Engineer: This site mixes greasy side chains with charged ones, so a binder has to cover a hydrophobic patch while giving the surrounding acids and a lysine polar partners. The target is a putative Se/S carrier protein-like domain-containing protein from Clostridium, and the binder is a nanobody.

Target sequence: MKDLNVCIIAFPSTSESVNLYKVLKNKRYNVVMIQTPCTISAGCARSIEIKENDLENIINEIKTNNIEIRGIFRKALSESTRRYYYEELSF

Starting nanobody: QVQLQESGGGLVQPGGSLRLSCAASGFNIGAFRMSWVRQAPGEGREWVSYINVFNDRIYYADSVKGRFTIARDNVKNTLYLLMDSLKSDDTAVYYCARSWGSPERLLQGGGRAVWGQGTQVTVSS

Co-folded model of the target and the binder:
Amino acid sequence: MKDLNVCIIAFPSTSESVNLYKVLKNKRYNVVMIQTPCTISAGCARSIEIKENDLENIINEIKTNNIEIRGIFRKALSESTRRYYYEELSF
Amino acid sequence: QVQLQESGGGLVQPGGSLRLSCAASGFNIGAFRMSWVRQAPGEGREWVSYINVFNDRIYYADSVKGRFTIARDNVKNTLYLLMDSLKSDDTAVYYCARSWGSPERLLQGGGRAVWGQGTQVTVSS
């Protein structure tokens, strides 16, 4: 399994995603607002892409700022299909 | 380096009590599901208790419910298992573990789990 160092944070609404995005940018994390991958959500929602190495600290920010999330997913590459897939992490 | 170190095991009489400690280094225990798992001689690993990251919800195996208490001290970065009313069936090596995986996946070695080396608990008259 190839380690891509990428996680996706999904949210129940756009306001939570914007709130966390602002917190993380203010603290100078390297994060990107993206469209939620279709395999994670059927709708057109916004998510935050982060480095997995930052995930531990970002979890602390989520807790400290009392931000509601829908889930966190690790991005992986299937060597057999050469396609990205997402593994839901459990908390 | 990420490490977990259990301590506090020992020999105790039935009905006795022990407190296990799990000191974490290299990571923040508040960012992971933290678990206690035990393994009796000749048996597979059995989950005992865990505490979740976001909702701090705590789960216990039916065999220990009401007798064991899991606790987390984020300041000391230490996980505890308070064991009361110990029985001979509780004799096992007790491990702590961190993961971003389900309890079931933890027992299978998944979820980016990190395990301690274990501490022996022996309940004998």

Analyst: Every structure and binding outcome here is computed, not measured. Numbering runs sequentially along each chain, with no antibody scheme.

At the start, the binder's CDR1 lies against target E56, I59 and K63. Binder F54 in CDR2 and W100 in CDR3 both touch target I59 and the terminal F91, while binder R105 and R112 form salt bridges.

Engineer: The first trial is F32Y/G101T. Does it strengthen or weaken the complex?

Analyst: It strengthens the predicted complex and becomes the running best. In CDR1, Y32 still rests against target E56, and its hydroxyl adds a hydrogen bond to that acid. In CDR3, position 101 goes from grazing target S90 to a backbone hydrogen bond with it. Binder N28 also gains a bond to E56, while binder V53 stops packing against target K63. The added polar pairing probably helps, but neither mutation can be credited alone.

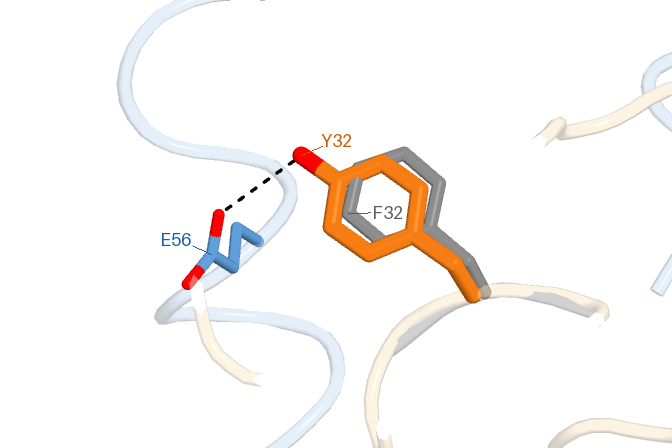
F32Y beside target E56, with the old side chain gray, the new one orange and target residues blue. Throughout, dashed lines are the polar contacts of just the one model drawn; the text goes by what most predictions agree on, which may be fewer bonds.

Engineer: Does V53P bring about stronger binding than that of the running best?

Analyst: No, predicted binding weakens sharply. In CDR2, V53 touches target F91 and uses its backbone to hydrogen-bond with target K63 and F91. The variant has no reliable pose. Proline lacks an amide hydrogen and restricts the backbone, which could disrupt that arrangement.

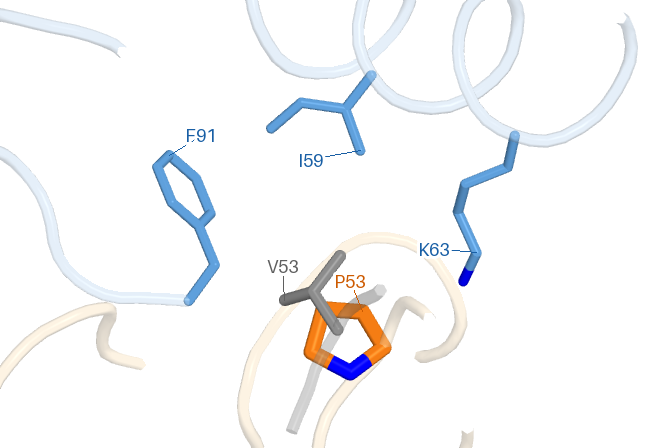
V53P laid onto the earlier design's pose, near target I59, K63 and F91.

Engineer: Does R33N/R105V lose or gain affinity?

Analyst: It loses a great deal of predicted affinity. R33 in CDR1 hydrogen-bonds to target S90 and lies against S90 and F91, while R105 in CDR3 pairs with target E87. Both replacements are shorter and uncharged, but with no dependable bound structure, the loss cannot be divided between them.

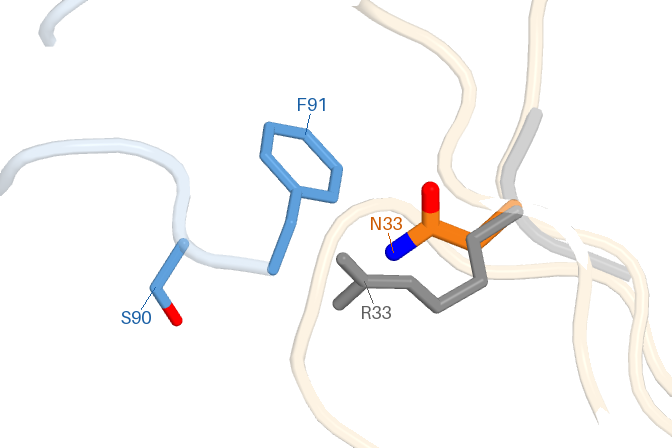
R33N beside target S90 and F91.

Engineer: Is W100R/R105E an improvement or a regression?

Analyst: A large predicted regression. R100 keeps tryptophan's contacts with target L89, S90 and F91 but loses L55 and I59. E105 gives up the salt bridge to target E87, whose charge it now shares. Hydrogen bonds from binder N28 to target E56 and binder V53 to target K63 also go. Either a charge on the hydrophobic patch or the charge reversal could be responsible.

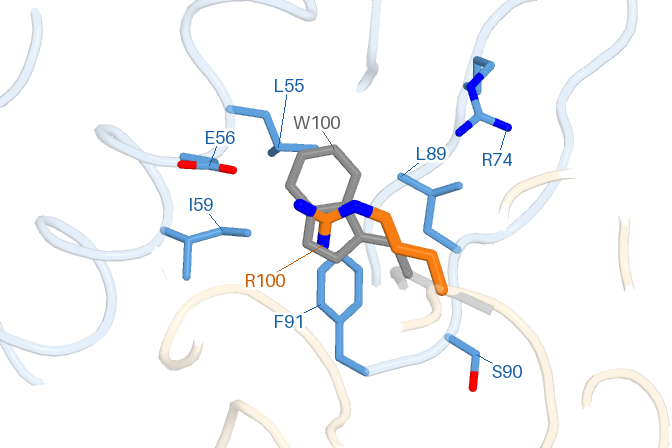
W100R among target L55, I59, L89, S90 and F91.

Engineer: Does V53W/R112N impair binding?

Analyst: Yes, modelled binding is severely impaired, and no clear pose emerges. Tryptophan adds bulk where valine meets target F91. In CDR3, asparagine removes the charge that R112 uses to pair with target D3 and E52, though R112 also sits against the like-charged target R74. This trial cannot separate the two effects.

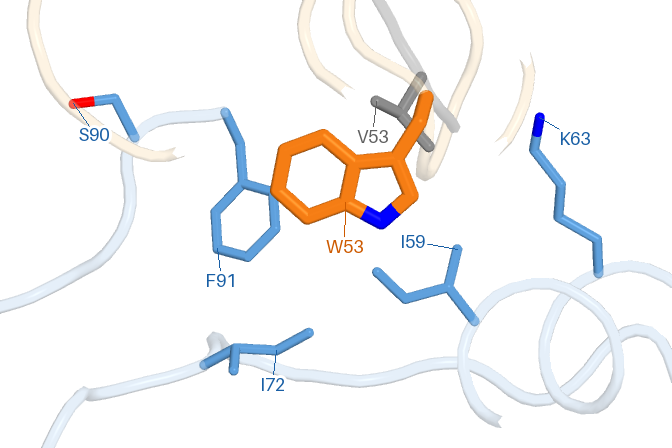
V53W near target I59, K63, I72, S90 and F91.

Engineer: Could F54W cost the binder some of its grip?

Analyst: Yes, the predicted grip loosens greatly. Tryptophan touches the same target residues as phenylalanine: I59, I62, K63, I69 and F91. Only a hydrogen bond from binder N28 to target E56 disappears, so the contacts explain little. The larger ring may fit this hydrophobic surface less comfortably.

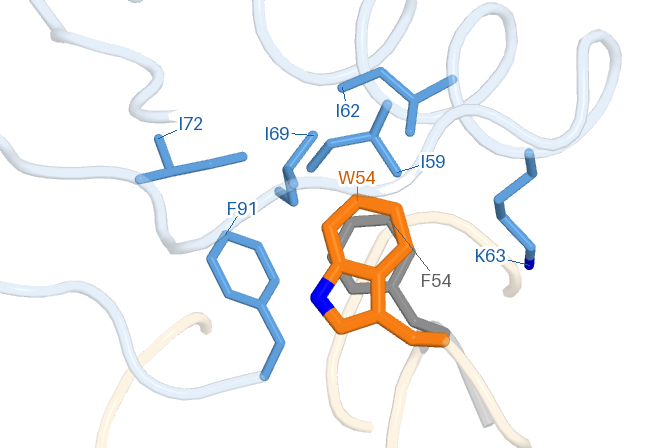
F54W among target I59, I62, K63, I69 and F91.

Engineer: Does W100F strengthen or weaken the complex?

Analyst: It greatly weakens the modelled complex. W100 spans target L55, I59, L89 and F91, with its backbone bonded to target S90. The variant cannot be placed with confidence. Being aromatic is apparently not enough, and the patch may need the breadth of tryptophan's double ring.

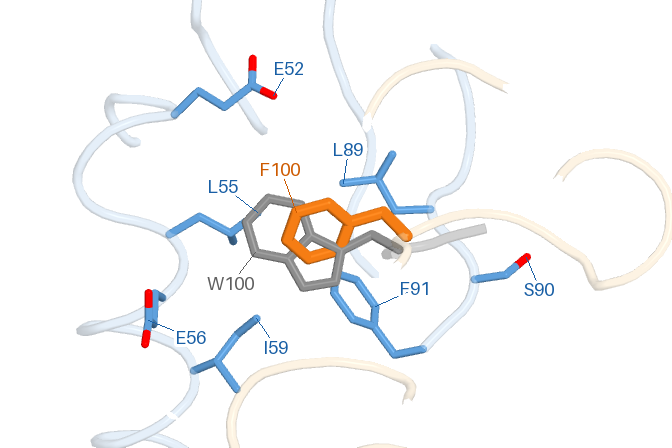
W100F among target L55, I59, L89, S90 and F91.

Engineer: Does A31R/V53I give stronger binding than the running best?

Analyst: No, binding is expected to be far weaker. The small A31 in CDR1 nestles against target E56 and I59, and V53 lies against target F91. Both mutations add bulk, so crowding is plausible, but there is no trustworthy pose to show where.

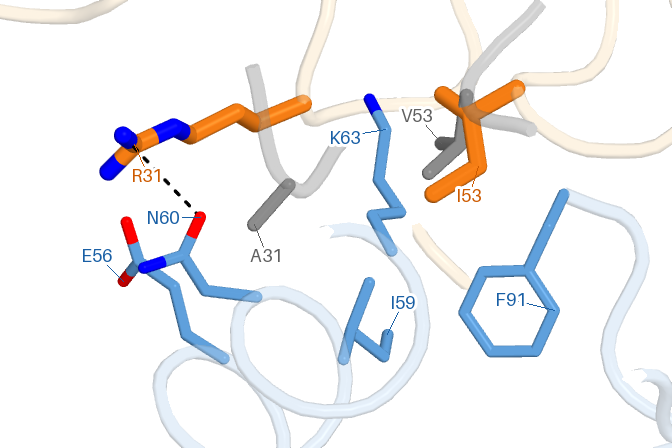
A31R/V53I near target E56, I59, N60, K63 and F91.

Engineer: Does F54L/D56E lose or gain affinity?

Analyst: Predicted affinity falls steeply. Leucine keeps target K63, I69 and F91 and adds a backbone bond to F91, but no longer reaches I59 or I62. Binder position 56, also in CDR2, loses its faint contact with target K63. Binder R33 loses its bond to target S90 and its packing against F91, and binder V53 its bond to K63. Reduced hydrophobic coverage may matter, though neither mutation is isolated.

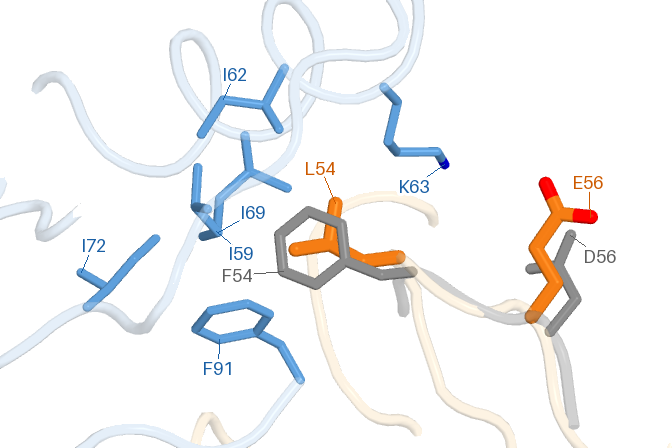
F54L/D56E near target I59, I62, K63, I69 and F91.

Engineer: Is R33N alone an improvement or a regression?

Analyst: A large regression in computed binding. Asparagine hydrogen-bonds to the backbone of target S90 but loses arginine's packing against S90 and F91. The backbone bond from binder V53 to target F91 goes too. Arginine's long side chain seems to matter as a packing surface, and this mutation is damaging even without R105V.

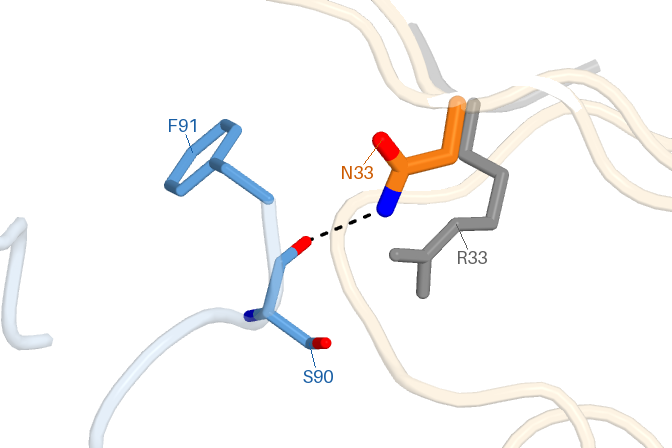
R33N with target S90 and F91.

Engineer: Does W100I impair binding?

Analyst: Yes, predicted binding is badly impaired, with no convincing pose. Isoleucine is hydrophobic, but probably too small to bridge from target L55 and I59 on the helix to L89 and F91 near the chain's end. That reading also fits the phenylalanine and arginine variants.

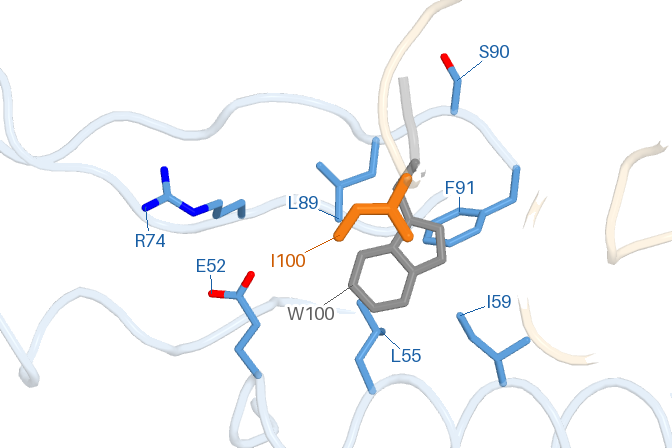
W100I among target L55, I59, L89, S90 and F91.

Engineer: Could I29L/A31G cost the binder some grip?

Analyst: Yes, the modelled grip loosens drastically, and the pose becomes uncertain. I29 has no lasting target contact, so leucine might act through the shape of CDR1. Glycine removes the methyl that A31 sets against target E56 and I59, and adds flexibility. Either could account for the loss.

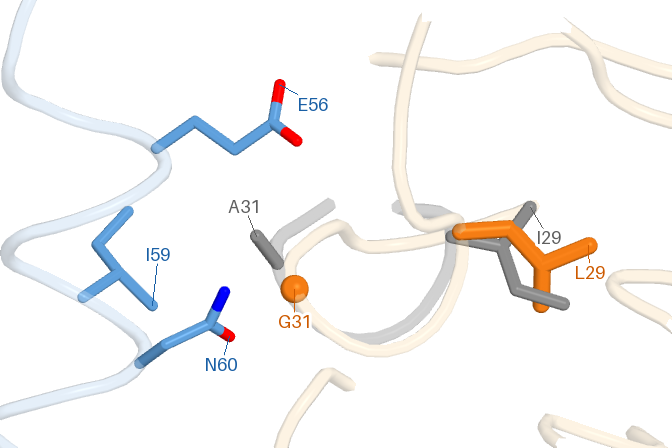
I29L/A31G laid onto the earlier design's pose, near target E56, I59 and N60.

Engineer: Does A31Y/R33E strengthen or weaken the complex?

Analyst: It weakens the predicted complex severely, leaving no reliable pose. Tyrosine puts a large ring where alanine meets target E56 and I59. Glutamate shortens the side chain lying along target S90 and F91 and reverses its charge. R33N already shows that position 33 is sensitive, so tyrosine's share is unknown.

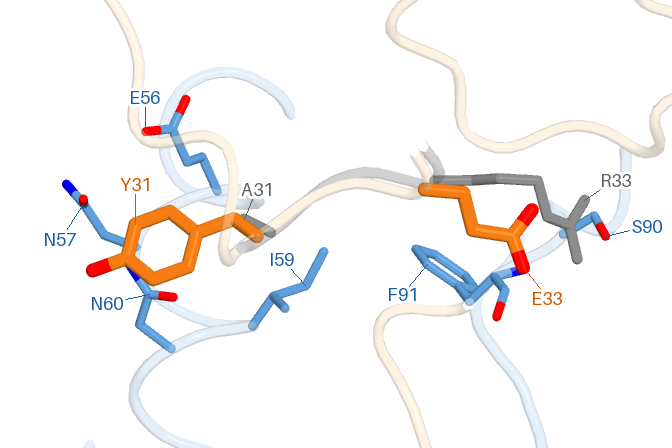
A31Y/R33E laid onto the earlier design's pose, near target E56, I59, S90 and F91.

Engineer: Does V53A bring about stronger binding?

Analyst: No, computed binding is much weaker. Alanine keeps valine's backbone bonds to target K63 and F91 and still touches F91. Only the hydrogen bond from binder R33 to target S90 is lost, which hardly explains so large a drop. Valine's branched side chain may fill the space or support the loop better.

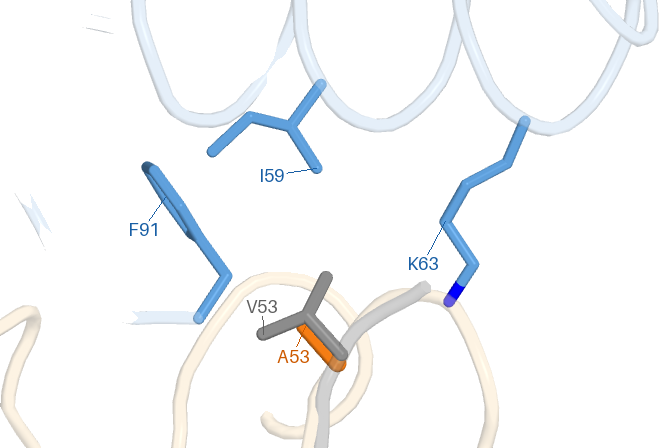
V53A near target I59, K63 and F91.

Engineer: Does F27S lose or gain affinity relative to the running best?

Analyst: It gains predicted affinity and is carried forward. In CDR1, phenylalanine only brushes target E56, whereas serine hydrogen-bonds to it. Binder N28 trades a hydrogen bond to E56 for packing, and binder V53 regains its packing against target K63. A small hydroxyl donor plausibly suits the carboxylate better than a nonpolar ring.

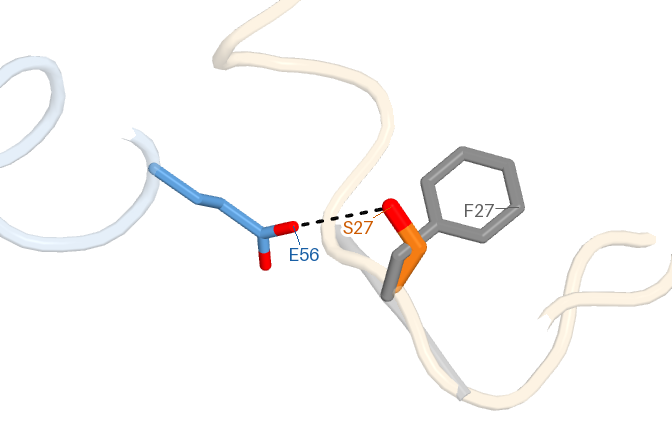
F27S beside target E56.

Engineer: Is S27G an improvement or a regression?

Analyst: A predicted regression, so S27 stays. Glycine loses the hydrogen bond and scarcely reaches target E56. This suggests that serine contributes through its hydroxyl, beyond simply being smaller than phenylalanine.

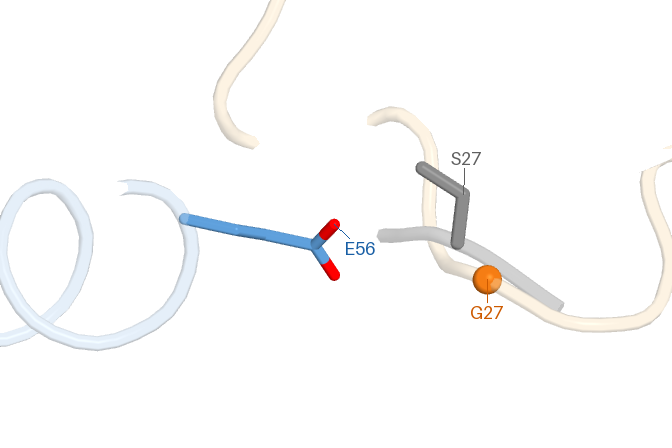
S27G beside target E56.

Engineer: Does I58P impair binding?

Analyst: No, it improves predicted binding and joins the running best. Neither residue at this CDR2 position makes steady contact with the target. Binder N52 gains a hydrogen bond to the backbone of target F91, while binder R33 loses its bond to target S90 and binder V53 its packing against target K63. These mixed changes do not settle the cause, but proline may hold the loop in a favorable shape.

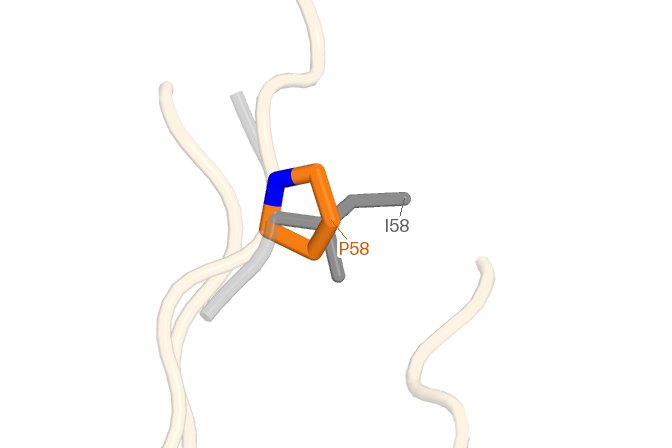
I58P, with no target residue close enough to be drawn.

Engineer: Could V53W alone cost the binder some grip?

Analyst: Yes, the predicted grip loosens greatly even with binder R112 intact, and no credible pose remains. Tryptophan probably crowds the spot where valine's backbone bonds to target K63 and F91. Together with proline and alanine, it points to a narrow tolerance of size and shape.

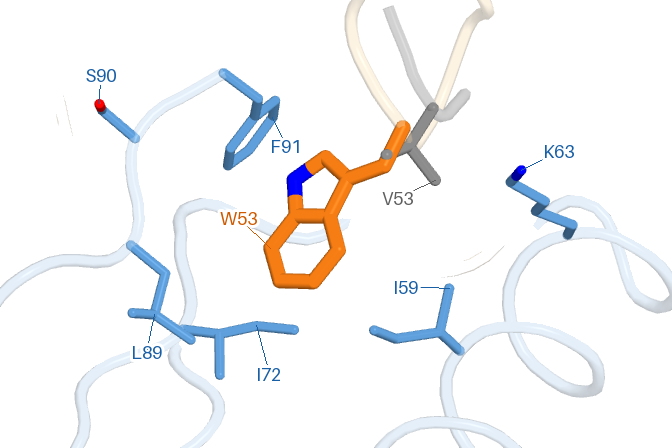
V53W among target I59, K63, I72, L89, S90 and F91.

Engineer: Does T101M strengthen or weaken the complex?

Analyst: It does neither appreciably in the prediction, so T101 stays. In the running best, threonine now only skims target S90, and methionine does the same. Binder S102 gains a backbone hydrogen bond to S90 without evident benefit. The side chain at 101 seems to contribute little directly.

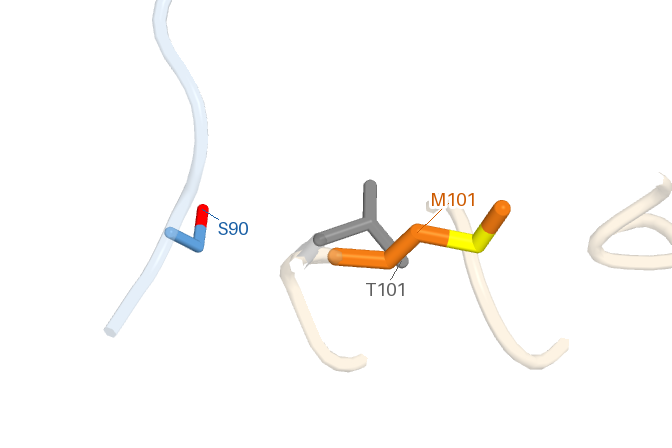
T101M beside target S90.

Engineer: Which design is best overall?

Analyst: The one carrying F27S/F32Y/I58P/G101T. It is predicted to bind far better than the start, with a confidently modelled interface.

Final sequence: QVQLQESGGGLVQPGGSLRLSCAASGSNIGAYRMSWVRQAPGEGREWVSYINVFNDRPYYADSVKGRFTIARDNVKNTLYLLMDSLKSDDTAVYYCARSWTSPERLLQGGGRAVWGQGTQVTVSS

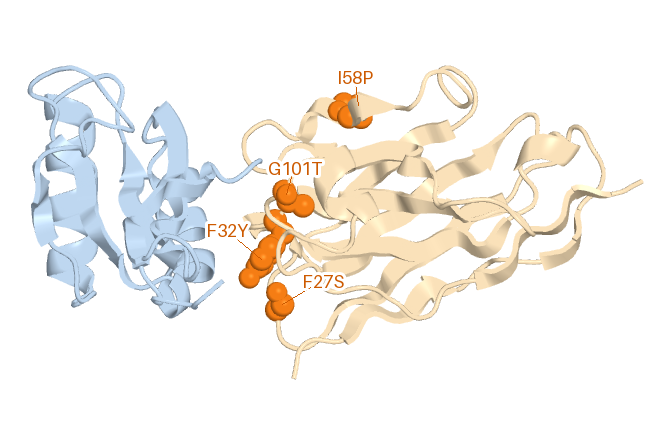
The final complex, with the target pale blue, the binder pale orange and side chains that differ from the start as orange spheres.

Engineer: What does this target want from a binder?

Analyst: The predictions favor a closely fitted hydrophobic center: tryptophan at binder 100 across target L55, I59, L89 and F91, phenylalanine at 54 reaching target I59, I62 and I69, and valine at 53 with its backbone bonded to target K63 and F91. Binder 33 does best as arginine, lying along target S90 and F91.

Around that center, they favor hydroxyl donors facing target E56, namely serine at binder 27 and probably tyrosine at 32, along with proline at 58 away from the interface. Binder A31 and the salt-bridging R105 and R112 are sensible to keep, although they change only in paired mutations.

They disfavor resizing the side chains at binder 53, 54 or 100, putting proline at 53, shortening 33 or stripping the hydroxyl from 27. Even swapping one aromatic ring for another at 54 or 100 carries a large predicted cost.